The target is a PqqD family protein from the Bacteroidota/Chlorobiota group, possibly a single domain of it: MMMRQFEVPGYAAVSDTGFVFLGNTGETFNMNELAKEIYEQFKLHKNTDDIFNYVLENYEVDRQTFERDFDDFINRLLSFGLVKEL

The starting antibody Fv, with heavy chain (HC) and light chain (LC) each numbered sequentially, is: VH: QVHLEESGGGLVKPGGSLRLSCVASGFTLADYAGSWIRQAPGKGLEWLSYIGIIDDIKSNADSMKGRFTISRDNARSSLYLQVHSLRVEDTAVYYCARVLYDSSENTYIFDHWGQGTLVTVSS VL: QSALTQPPSASGTPGQRVTISCSGSSSNIGRGGVHWYQQLPGTAPKLLIYSNNKRPSGVPDRFSGSRSGTSASLAISGLRSEDEADYYCAADGDSKYSVVFGTGTKVTVL

All structures here are computed, so every effect on binding is a prediction rather than a measurement.

The first step is HC D31N, in CDR-H1. Asp31 lies against the target's Glu60 and Val61 and shares a main-chain hydrogen bond with Asp62, its negative charge close to that of Glu60. The variant's predicted affinity for the target increases. Asn31 keeps these contacts and adds a hydrogen bond to the Glu60 backbone. The neutral amide probably relieves repulsion from this acidic loop while supplying a donor. D31N enters the parent sequence.

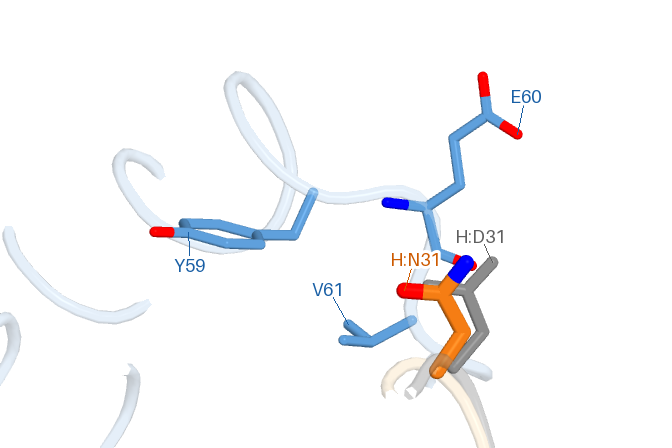
HC D31N beside target Tyr59, Glu60 and Val61, with the old side chain gray, the new one orange and the target's residues blue. Throughout, dashed lines are the polar contacts of just the one model drawn; the text goes by what most predictions agree on, which may be fewer bonds.

Next comes HC Y50F, in CDR-H2, where Tyr50 hydrogen-bonds to the target's Asp69. Scoring of the model places it far below the parent sequence. Phe50 only grazes Asp69. Although the HC Ile54 backbone gains a bond to that aspartate, packing is lost between HC Ile54 and target Phe70, HC Ile57 and Asp69, and LC Lys96 and Arg68. The hydroxyl seems to help seat the loop, and removing it may leave a carboxylate facing a nonpolar ring.

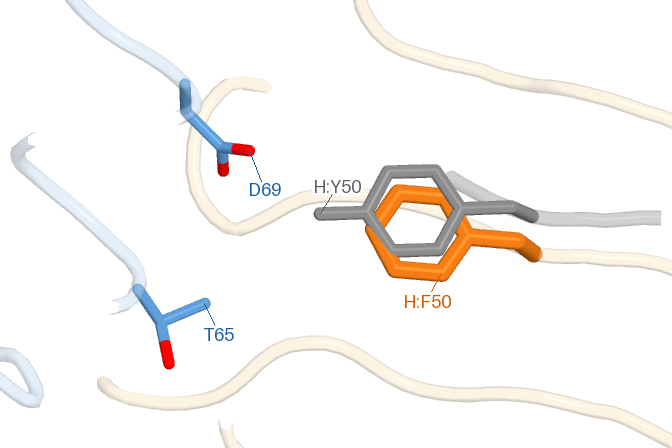
HC Y50F with target Thr65 and Asp69.

HC I53S alters a CDR-H2 residue that rests on the target's Val61, Thr65 and Phe66 and bonds to Asp69 through its backbone. Bearing this replacement, the binder is predicted to bind much less strongly. The model settles on no reliable arrangement, so new contacts cannot be described. Serine is presumably too small and polar to cover this largely hydrophobic patch.

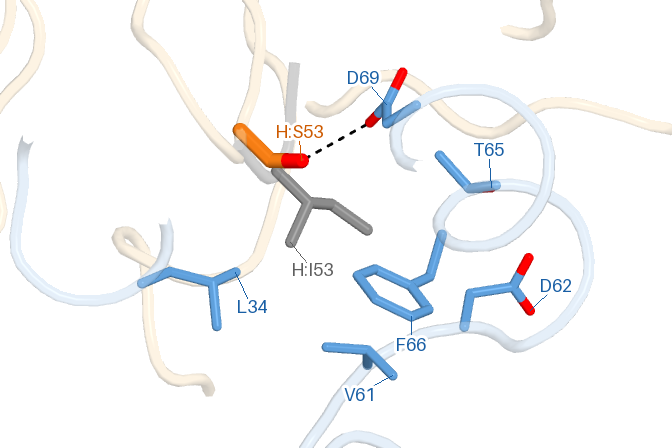
HC I53S among target Leu34, Val61, Asp62, Thr65, Phe66 and Asp69.

HC I53L puts an isomer in place of the same isoleucine, over target Val61, Thr65 and Phe66. When it is applied, the models suggest that binding should weaken sharply. Again the docking is too uncertain to read. Leucine matches isoleucine in size and hydrophobicity but branches one carbon farther out, so shape, perhaps branching at the beta carbon, appears to matter here.

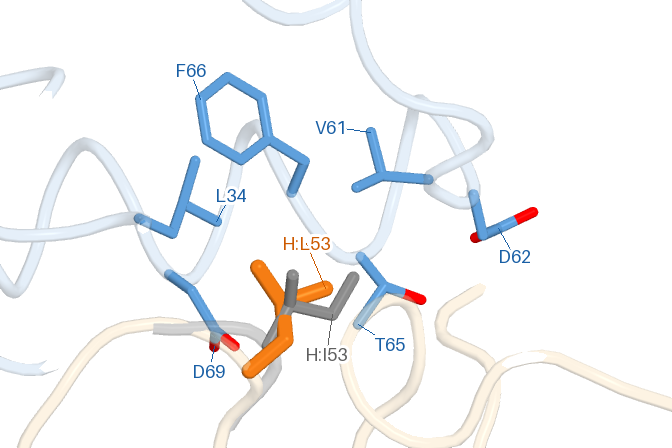
HC I53L with target Val61, Thr65, Phe66 and Asp69 nearby.

The next step, HC L100P, moves to CDR-H3, where Leu100 leans on the target's Asp62. The variant's computed affinity drops steeply. Pro100 makes only glancing contact with Asp62 and Thr65, and LC Lys96 no longer packs against target Arg68. Proline has less reach and constrains the backbone, which could disturb the loop just ahead of HC Tyr101.

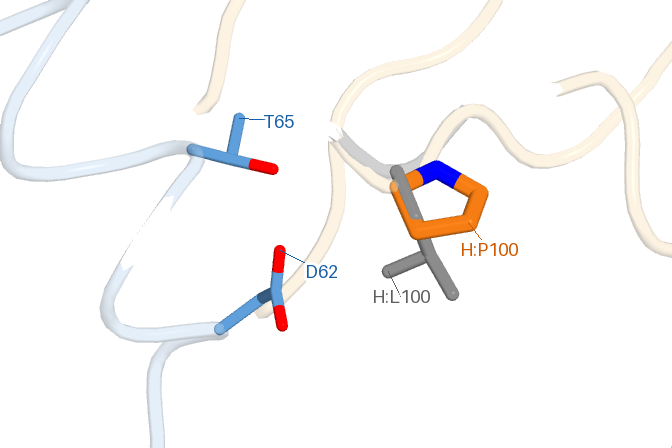
HC L100P next to target Asp62 and Thr65.

HC Y50S returns to the tyrosine that bonds to target Asp69. The prediction places it below the parent sequence. Ser50 has no persistent contact with the target, while LC Tyr97 switches its hydrogen bond from target Asp72 to Asp69 and packs there. Serine's hydroxyl is probably too short to reach, but the neighboring tyrosine may partly compensate, which would explain why the penalty is milder than with phenylalanine.

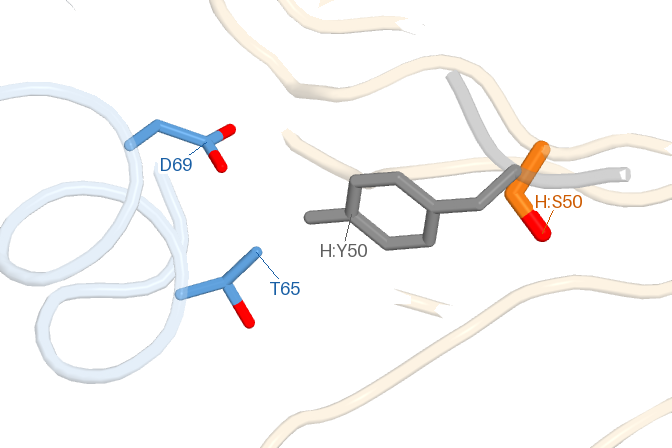
HC Y50S with target Thr65 and Asp69.

In HC S103P, the CDR-H3 serine being replaced hydrogen-bonds to the target's Gln64 through both its side chain and its backbone. With this replacement, the binder is expected to hold the target less strongly. Pro103 rests against Gln64 without bonding to it. Proline has neither a hydroxyl nor a backbone NH, and packing alone apparently cannot make up for them.

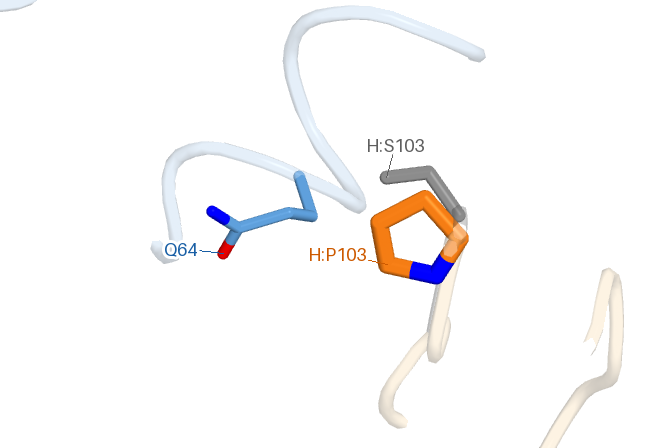
HC S103P beside target Gln64.

LC K96H changes a CDR-L3 lysine that forms a salt bridge with target Asp72 and also lies against the like-charged Arg68. When it is applied, modeled binding should persist about unchanged. His96 scarcely meets either residue, and HC Tyr101 loses its hydrogen bond to Arg68. Giving up an attraction and a repulsion together may roughly cancel out. The parent sequence keeps its lysine.

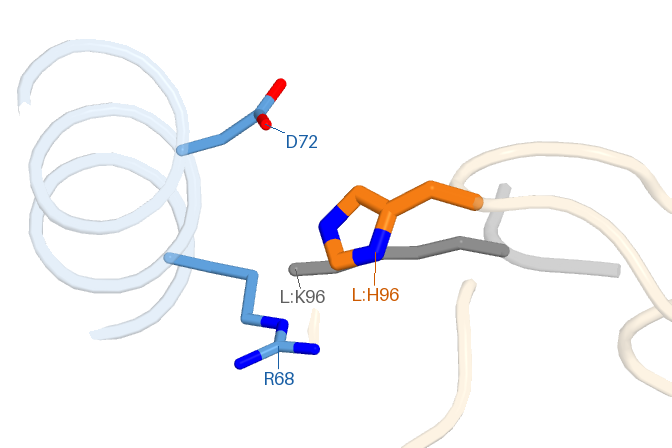
LC K96H with target Arg68 and Asp72.

HC Y101F concerns the CDR-H3 tyrosine that lies along the target's Gln64, Thr65 and Arg68, with a backbone hydrogen bond to Thr65 and a side-chain bond to Arg68. The variant's predicted affinity is essentially maintained. Phe101 preserves the packing and the backbone bond but loses the bond to Arg68, while HC Ser103 gains packing on Gln64. The ring and main chain seem to do most of the work, in contrast to HC Tyr50. The replacement is not carried forward.

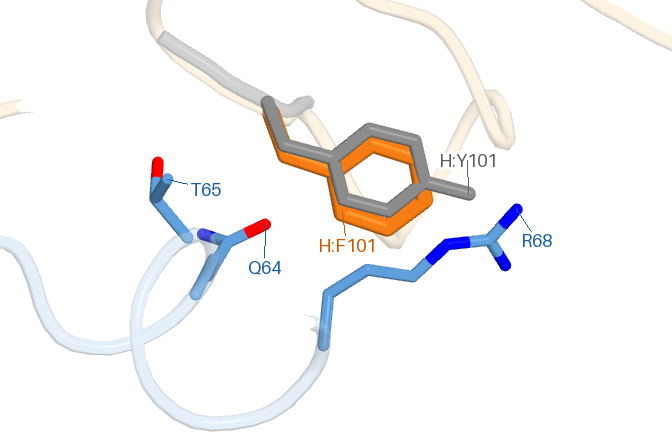
HC Y101F alongside target Gln64, Thr65 and Arg68.

Back in CDR-H2, HC I54Q replaces an isoleucine nestled among the target's Ala35, Ile38, Phe66, Asp69, Phe70 and Phe73. Scoring puts its predicted binding far below that of the parent sequence. No dependable model of the complex emerges. The likely difficulty is burying a polar amide in a mostly hydrophobic pocket between helices, where it would shed water and find few bonding partners.

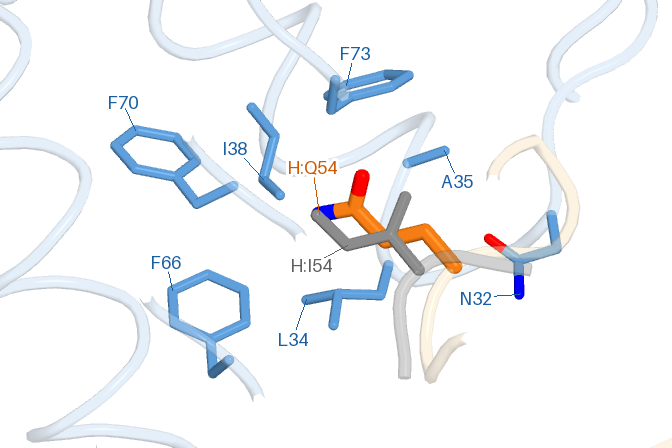
HC I54Q, overlaid on the parent sequence's pose, among target Ala35, Ile38, Phe66, Phe70 and Phe73.

Farther along that loop is HC D56F. In the parent sequence, Asp56 holds the target only by a backbone hydrogen bond to Arg76. Bearing this replacement, the binder is predicted to bind far more strongly. Phe56 packs against target Phe29, Met31, Phe73, Arg76 and Phe80. Its neighbor HC Asp55 also gains contact with Glu33 and hydrogen bonds to the backbone of Leu34 and Ala35. The ring appears to fill a hydrophobic site between strand and helix that a carboxylate could not use. D56F joins D31N in the parent sequence.

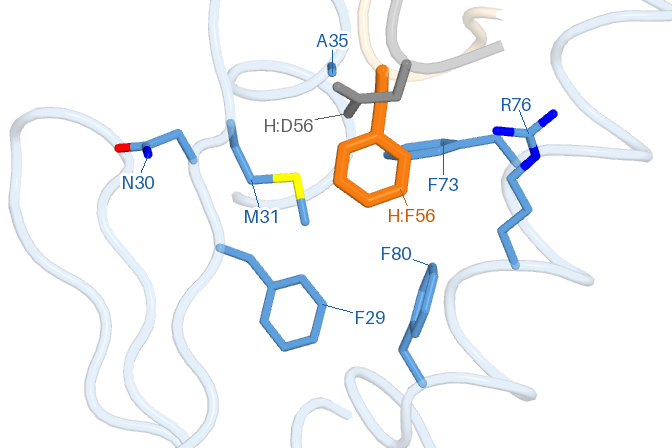
HC D56F with target Phe29, Met31, Phe73, Arg76 and Phe80.

HC F56N then exchanges that ring, with its contacts from target Phe29 and Met31 across to Phe73, Arg76 and Phe80, for an amide. When it is applied, the computed interaction should weaken. Asn56 bonds to the backbone of target Asn30 and Asn32 and touches Ala35, but the aromatic packing disappears, as do the contacts HC Asp55 has just gained. Polar bonds here seem a poor trade for buried nonpolar surface, and Phe56 stays.

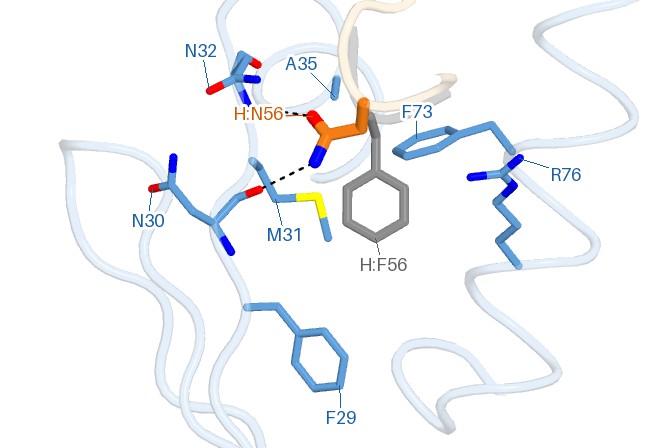
HC F56N near target Phe29, Asn30, Met31, Asn32, Ala35 and Phe73.

The following step is HC D55P. Asp55 sits against the target's Asn32 and Glu33 and bonds to the backbone of Leu34 and Ala35 at the start of a helix. The variant's expected affinity stays about the same. Pro55 retains only the contact with Glu33. The contacts do not explain this tolerance, though a stiffer loop or one less acid near Glu33 might offset the lost bonds. The parent sequence is unchanged.

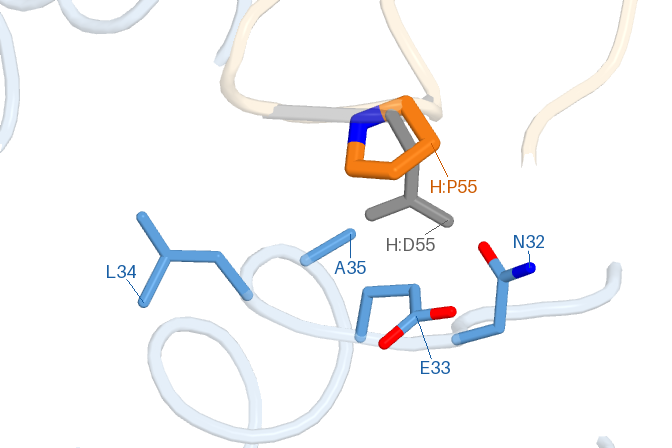
HC D55P beside target Asn32, Glu33, Leu34 and Ala35.

HC I53V revisits the isoleucine lying on target Val61, Thr65 and Phe66. The prediction places it about level with the parent sequence. Val53 no longer reaches Phe66 but keeps the remaining packing and the backbone bond to Asp69. Valine is hydrophobic and beta-branched like isoleucine, a combination that serine and leucine lack, and this probably matters more than length. Ile53 is retained.

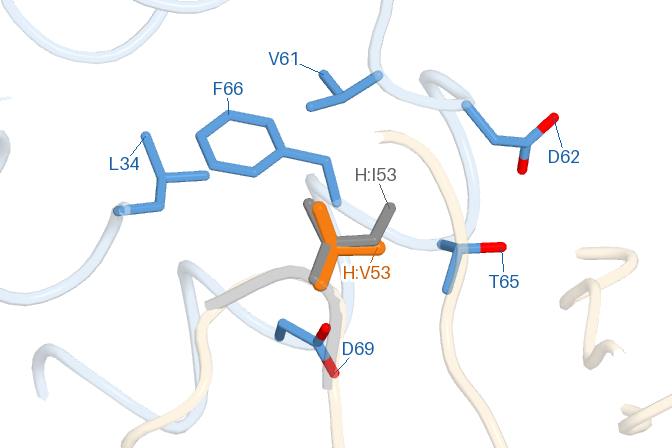
HC I53V among target Val61, Thr65, Phe66 and Asp69.

HC V99P alters a CDR-H3 valine that only brushes the target's Thr65. With it, the binder is predicted to bind with much the same strength. Pro99 is just as marginal a contact, although HC Asn31 loses a hydrogen bond to the target's Val61 backbone. This position probably contributes little directly, and it accepts a proline that HC position 100 does not. The replacement is not kept.

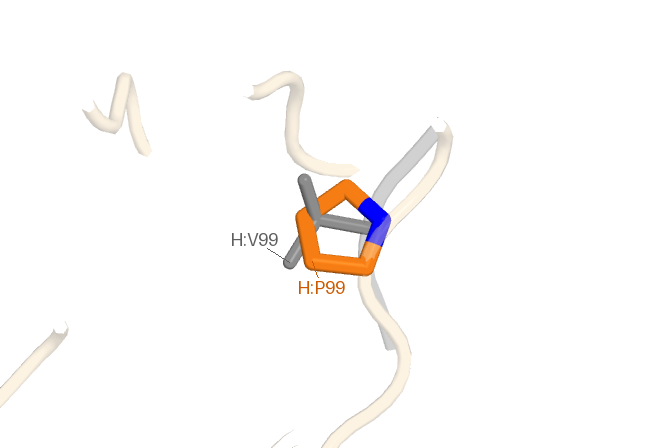
HC V99P, with no target residue close enough to be drawn.

The best design carries HC D31N and HC D56F. Its interface is modeled with confidence, and it is predicted to bind far better than the starting antibody: VH: QVHLEESGGGLVKPGGSLRLSCVASGFTLANYAGSWIRQAPGKGLEWLSYIGIIDFIKSNADSMKGRFTISRDNARSSLYLQVHSLRVEDTAVYYCARVLYDSSENTYIFDHWGQGTLVTVSS VL: QSALTQPPSASGTPGQRVTISCSGSSSNIGRGGVHWYQQLPGTAPKLLIYSNNKRPSGVPDRFSGSRSGTSASLAISGLRSEDEADYYCAADGDSKYSVVFGTGTKVTVL

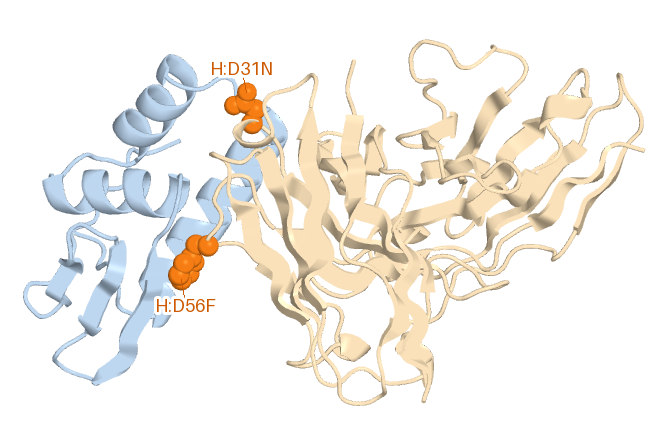
The final complex, with the target pale blue, the binder pale orange and the side chains that differ from the start as orange spheres.

The predictions favor a binder built around a hydrophobic CDR-H2. They call for a beta-branched isoleucine or valine at HC 53 over target Val61 and Thr65, isoleucine at HC 54 in the pocket lined by Ile38, Phe66, Phe70 and Phe73, and phenylalanine at HC 56 against Phe29, Met31, Phe73 and Phe80. Around this core, they favor tyrosine at HC 50 to reach target Asp69, a neutral amide at HC 31 beside Glu60, leucine at HC 100 on Asp62, and serine at HC 103 to bond with Gln64. Either tyrosine or phenylalanine serves at HC 101, while HC 55, HC 99 and LC 96 tolerate the replacements tried. The models argue against polar side chains at HC 53, 54 or 56, leucine at HC 53, phenylalanine or serine at HC 50, an acid at HC 31, and proline at HC 100 or 103.